# Nanobody design against a DUF1896 protein

Our target is a DUF1896 domain-containing protein from Bacteroidales.

Target sequence: MLEQFLNEHHPDRVNDTSFIVSRAEEALNVYADAIRNGSSHLDAENLASEILYNGLNFSTYDMIMEVLWNEFSDTIPQGLAERLAAILLGNTAVRKAFAQYRTDDGFDSTPEYDLLYTELTGTIRLVIEWNELPVLKARH

Starting nanobody, numbered sequentially along the chain: DVQLQESGGGLVQAGGSLRLSCAASGSVDDIVVMGWWRQAPGKEREFVARIIAAEYTELADSVKGRFTISIDSAENTLALQMNRLKPEDTAVYYCFAQNSDVYWGQGTQVTVSS

The two are predicted to dock like this:
Amino acid sequence: MLEQFLNEHHPDRVNDTSFIVSRAEEALNVYADAIRNGSSHLDAENLASEILYNGLNFSTYDMIMEVLWNEFSDTIPQGLAERLAAILLGNTAVRKAFAQYRTDDGFDSTPEYDLLYTELTGTIRLVIEWNELPVLKARH
Amino acid sequence: DVQLQESGGGLVQAGGSLRLSCAASGSVDDIVVMGWWRQAPGKEREFVARIIAAEYTELADSVKGRFTISIDSAENTLALQMNRLKPEDTAVYYCFAQNSDVYWGQGTQVTVSS
């Protein structure tokens, strides 16, 4: 079910009802057309599935969770990671880091993934870990 | 930009209580951490408490069991409940907020008399 998938991997989109309905209708149309053109039910299901999940197989939320788990396990309790990742999805600096790349399907298999991983680690550290009063004068 | 406005400081006798408040306004949607630092005369600023993701709290050892930090996310208002105050708690208390930048309030004086 697309809604369950969004809840687990794209929680920022789970309440976008128009997106969910539109994608489900498109997938149903692809299935029906494949059956009408003589495809097996299995092939029709595969085509519909490709439409249903297009552009959703890479998850920015999952990448943030991986960074928190791997790099911040001694700062952030496991029970906080999901809430913190959801907040970080909307954080301006984190969004700017993701916006530098085309984070479509397959991004996690590219060299750019490692570059972004390193940048996210630094970005998130600046956002949540701070031990001393900044020496620099106030900006603005 | 984020603006922070502190209130609730004052003079209190040892053993008493105070509640500090910090109202955040401006670009508050992506703030991840809020908290309090304090500075006693002639000393360096020291960490008091912080709350991460409006949920996870950390307090300095010197205030654990006496101070409680909380946030009203609907009003973007941070609170520090200070109980069983001691003269060594006397300081200027600074609210801070953090996203990729750090924002500070102007400070509010807390004075605990013996």

Every structure and outcome here comes from a computer's prediction of the interface, with nothing measured in a lab.

## 1. V33G

V33G in the binder is likely on par with the incumbent, our starting design. This CDR1 valine rests against target I128, whereas glycine, lacking a side chain, makes no lasting contact. The pose shifts, and binder I52 loses target L80. Why those losses cost so little is unclear. We keep valine.

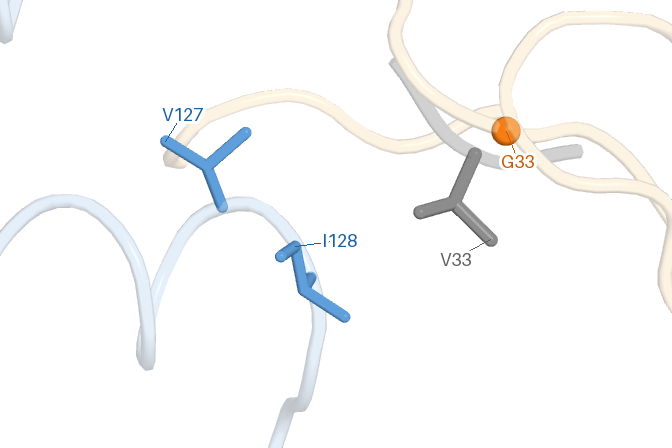
V33G beside target V127 and I128, with the old side chain gray, the new one orange and target residues blue. Throughout, dashed lines are the polar contacts of just the one model drawn; some don't hold up in repeat predictions, and the text doesn't count them.

## 2. D30N

Put simply, D30N is predicted to leave the binder sticking much as before. The CDR1 aspartate touches target N91 and hydrogen-bonds with N91 and T92. Asparagine keeps the shape and drops the charge, but this complex cannot be placed reliably, so treat the tie cautiously. Aspartate stays.

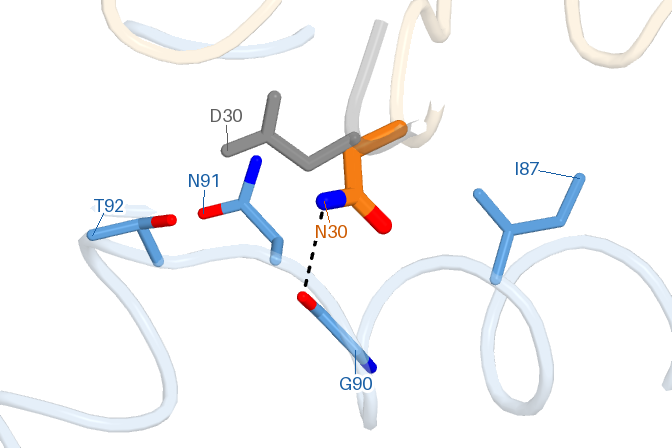
D30N near target I87, N91 and T92.

## 3. V32D

My prediction is that V32D weakens binding. Valine in CDR1 leans on target V127, and with aspartate no trustworthy pose emerges. Presumably a charge is unwelcome here, since it must shed water to sit against a hydrophobic surface. The incumbent stands.

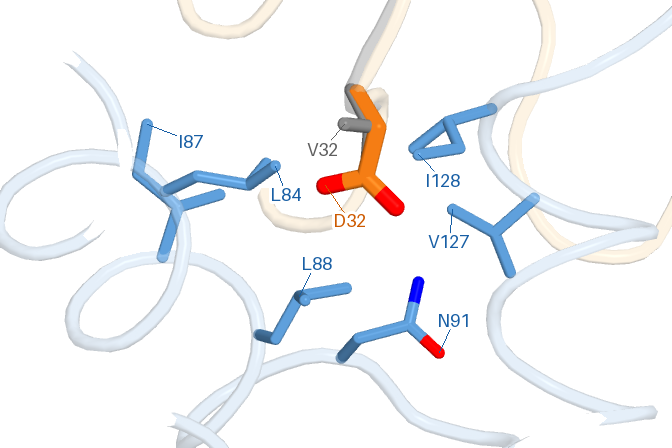
V32D laid onto the earlier design's pose, near target I87, V127 and I128.

## 4. S100H

S100H likely gives a better binder than the incumbent. The small CDR3 serine only grazes target A93 and V127, while histidine settles against both and reaches L126. Binder W37 loses target N131, and binder Q98 loses its hydrogen bond to the target's V127 backbone, but the ring seems to compensate by filling unused space. We carry S100H forward.

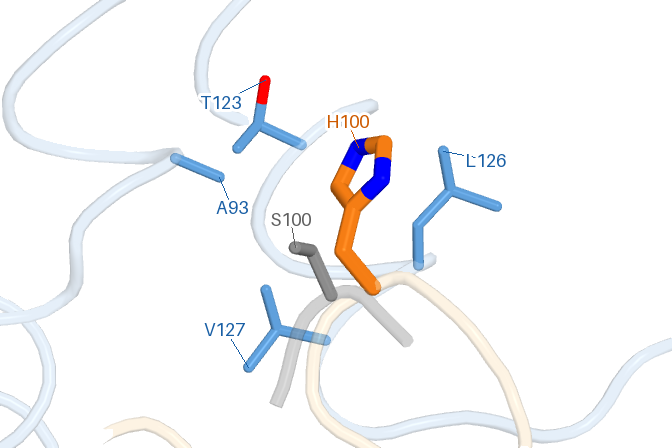
S100H with target A93, T123, L126 and V127.

## 5. V32P

With V32P, the binder is expected to stick more tightly. Proline keeps valine's contact with target V127 and adds I87. Elsewhere, binder W37 gains target L133 and binder A53 gains target L80 and R83, while binder D30 lets go of target N91 and the T92 backbone.

Unlike aspartate, proline offers a nonpolar surface to this hydrophobic patch, and its ring may also steady CDR1. V32P joins S100H in the incumbent.

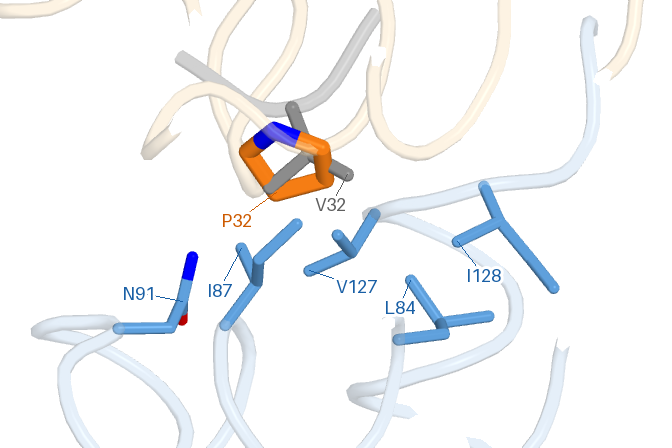
V32P near target L84, I87 and V127.

## 6. H100L

I expect H100L to weaken binding greatly. In the incumbent, this CDR3 histidine lies against target A93 and L126, but the leucine design finds no dependable pose. You might think leucine would suit such nonpolar neighbors. Since even serine is tolerated, perhaps the site needs some polarity or dislikes a branched shape. We keep histidine.

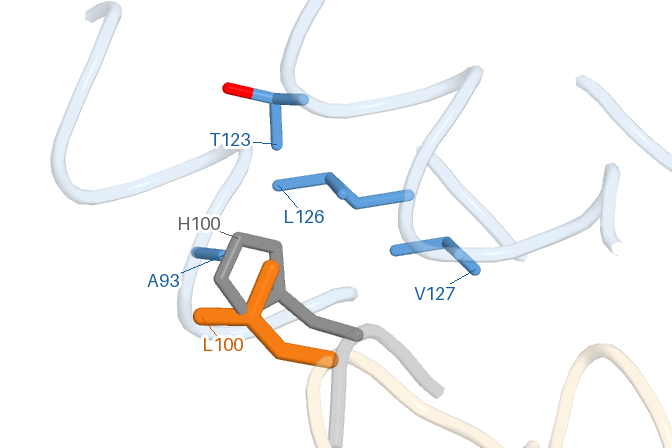
H100L with target A93, T123 and L126.

## 7. D29L

D29L likely leaves the binder level with the incumbent. The CDR1 aspartate forms a salt bridge with target R83, whereas leucine merely brushes target I87. That bridge apparently contributes little, as is common for charge pairs exposed to water. We leave D29 alone.

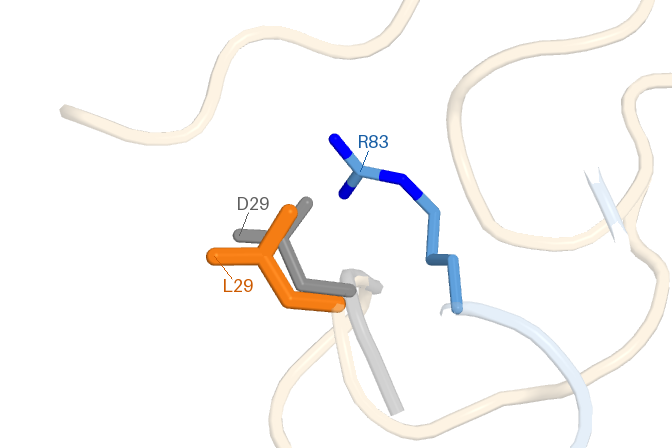
D29L beside target R83.

## 8. R50F

Put simply, R50F makes the modelled binder stick far less tightly. The CDR2 arginine hydrogen-bonds to the backbone of target I128. Phenylalanine cannot donate that bond, and its placement on the target is uncertain. I infer that this position needs a long side chain with a polar tip. Arginine remains.

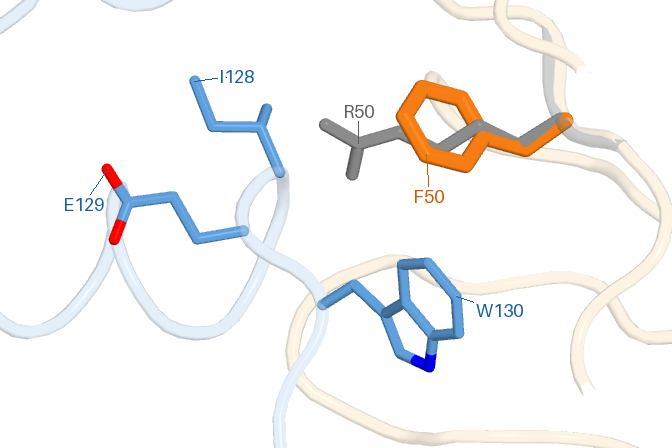
R50F laid onto the earlier design's pose, near target I128, E129 and W130.

## 9. A53P

The prediction is that A53P sharply weakens binding. This CDR2 alanine nestles among target L80, R83 and L84, and its backbone hydrogen-bonds with R83. Proline yields no convincing pose. Its ring removes the backbone NH and restricts the loop's shape, which could disturb so close a fit. We stay with alanine.

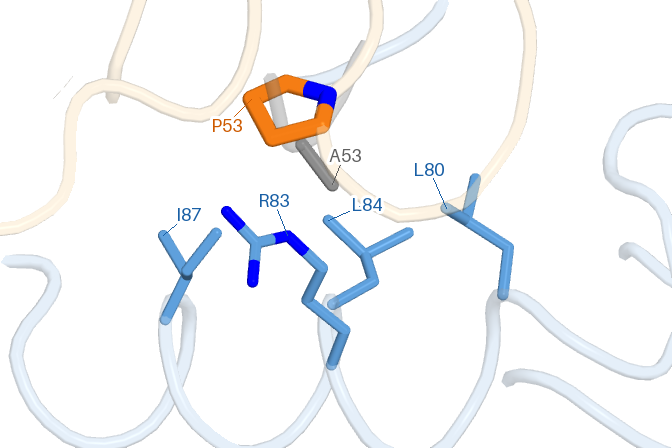
A53P laid onto the earlier design's pose, near target L80, R83 and L84.

## 10. E55Y

E55Y likely makes a far poorer binder than the incumbent. Glutamate in CDR2 lies along target L80 and R83 and forms a salt bridge with the arginine. With tyrosine, the arrangement of the complex becomes doubtful. Bulk and charge change together, so either could be responsible. Glutamate stays.

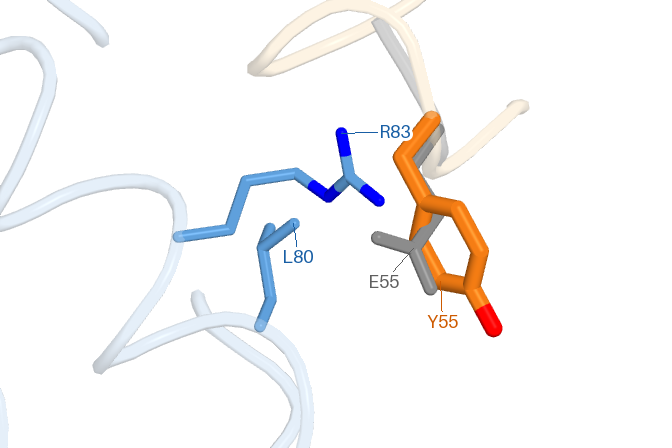
E55Y beside target L80 and R83.

## 11. V102I

With V102I, the binder is predicted to hold on about as well as before. The CDR3 valine touches target P134 in the incumbent, while isoleucine just skims target W130. The extra carbon seems to find no useful space to fill, and we retain valine.

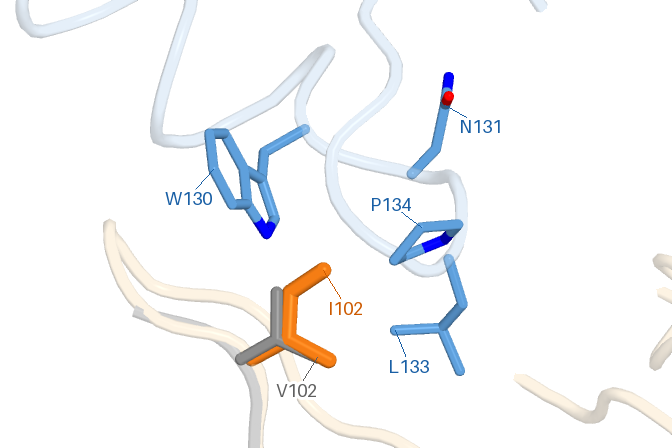
V102I near target W130, L133 and P134.

## 12. I52L

My expectation is that I52L leaves binding essentially unchanged. Isoleucine in CDR2 meets target L80, and leucine meets I76 and I128 as well. Notice that a wider set of neighbors need not bring a gain. These equally sized hydrophobic side chains probably serve the patch equally well. We keep isoleucine.

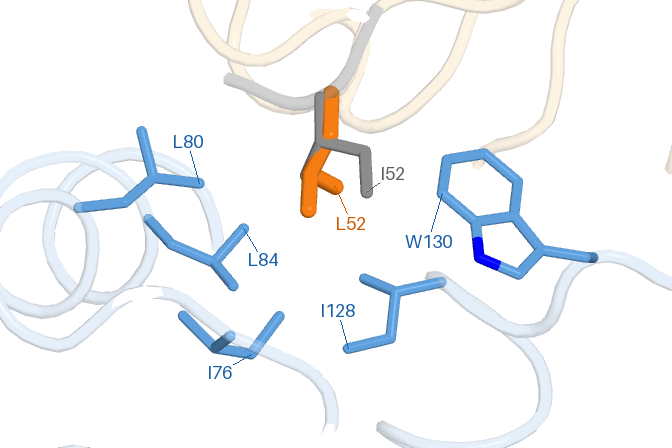
I52L among target I76, L80 and I128.

## 13. Q98N

Q98N likely makes a far better binder than the incumbent. The CDR3 glutamine touches target V127 and hydrogen-bonds to the backbone at L126 and E129. Asparagine, one carbon shorter, still touches V127 but bonds to the backbone at L126 and V127.

Meanwhile, binder P32 gains target L88 and binder V33 gains target V127, although binder W37 loses target L133. The shorter amide may let CDR1 settle closer to the hydrophobic surface. We adopt Q98N alongside V32P and S100H.

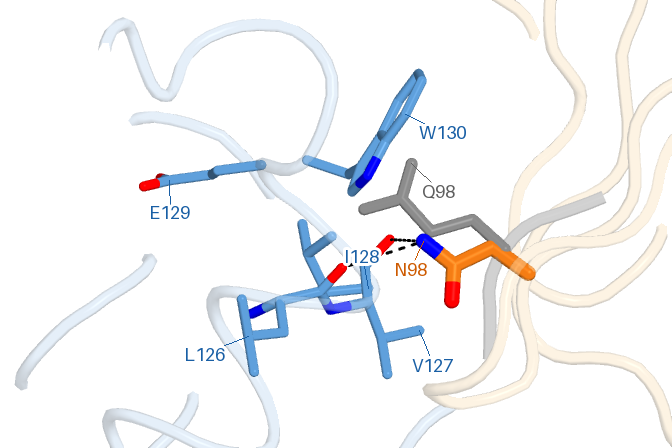
Q98N with target L126, V127 and E129.

## 14. E55D

Put simply, E55D should leave the binder sticking as before, according to the prediction. The shorter aspartate keeps glutamate's contacts with target L80 and R83 but loses the salt bridge. So the bridge itself looks dispensable, and tyrosine's trouble more plausibly comes from its bulk or the missing negative charge. The incumbent keeps E55.

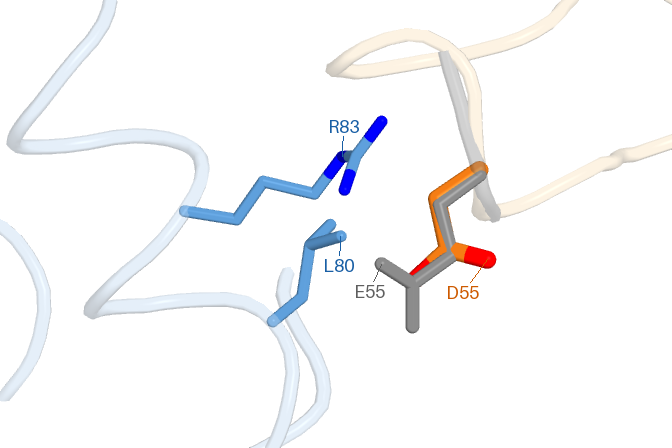
E55D beside target L80 and R83.

## 15. N98R

I predict that N98R weakens binding a great deal. Arginine still touches target V127, but the backbone hydrogen bonds move from L126 and V127 to V127 and E129. Binder W37 and R45 gain target L133, and binder W104 gains target P134. In exchange, binder P32, I52 and F96 lose target L88, I76 and W130, respectively.

The long, charged side chain probably pushes the binder out of its snug fit. That reading also fits asparagine's advantage over glutamine, and we keep N98.

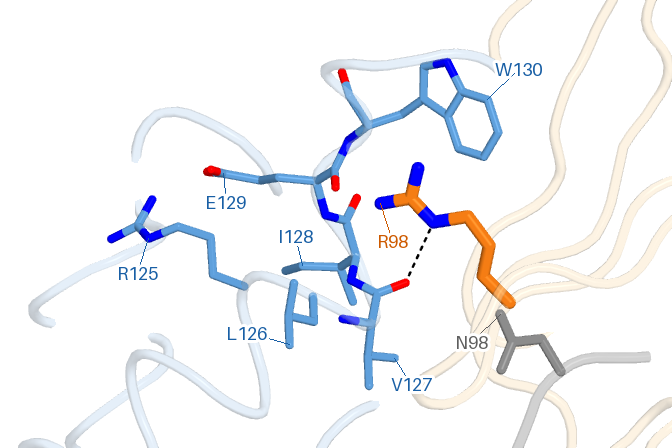
N98R with target L126, V127, E129 and W130.

## What this target wants

The best design overall combines V32P, Q98N and S100H. It is predicted to bind far better than the start, with a confidently modelled interface.

Final sequence: DVQLQESGGGLVQAGGSLRLSCAASGSVDDIPVMGWWRQAPGKEREFVARIIAAEYTELADSVKGRFTISIDSAENTLALQMNRLKPEDTAVYYCFANNHDVYWGQGTQVTVSS

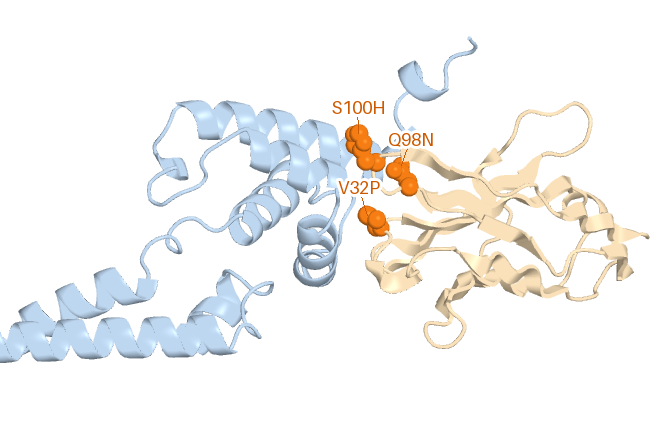
The whole final complex, with the target pale blue, the binder pale orange and side chains that differ from the start shown as orange spheres.

The predictions favor compact nonpolar side chains against the target's hydrophobic helices. In CDR1, that means proline at binder position 32, meeting target I87, L88 and V127. In CDR2, it means isoleucine or leucine at 52 and alanine at 53, around target L80. Binder W37, F96, V102 and W104 surround target W130, and binder Y56 covers target P77 and L80, though these aromatic residues go untested.

They also favor polar groups of the right reach: binder R50 for the target's I128 backbone, and the short amide of binder N98 for the backbone at L126 and V127. Histidine suits binder position 100, against target A93, T123 and L126, and either acidic residue serves at 55, beside target R83. Neither salt bridge to R83 appears essential on its own.

Finally, the predictions argue against aspartate at binder position 32, aromatic rings in place of R50 or E55, proline at 53, long side chains at 98 and leucine at 100.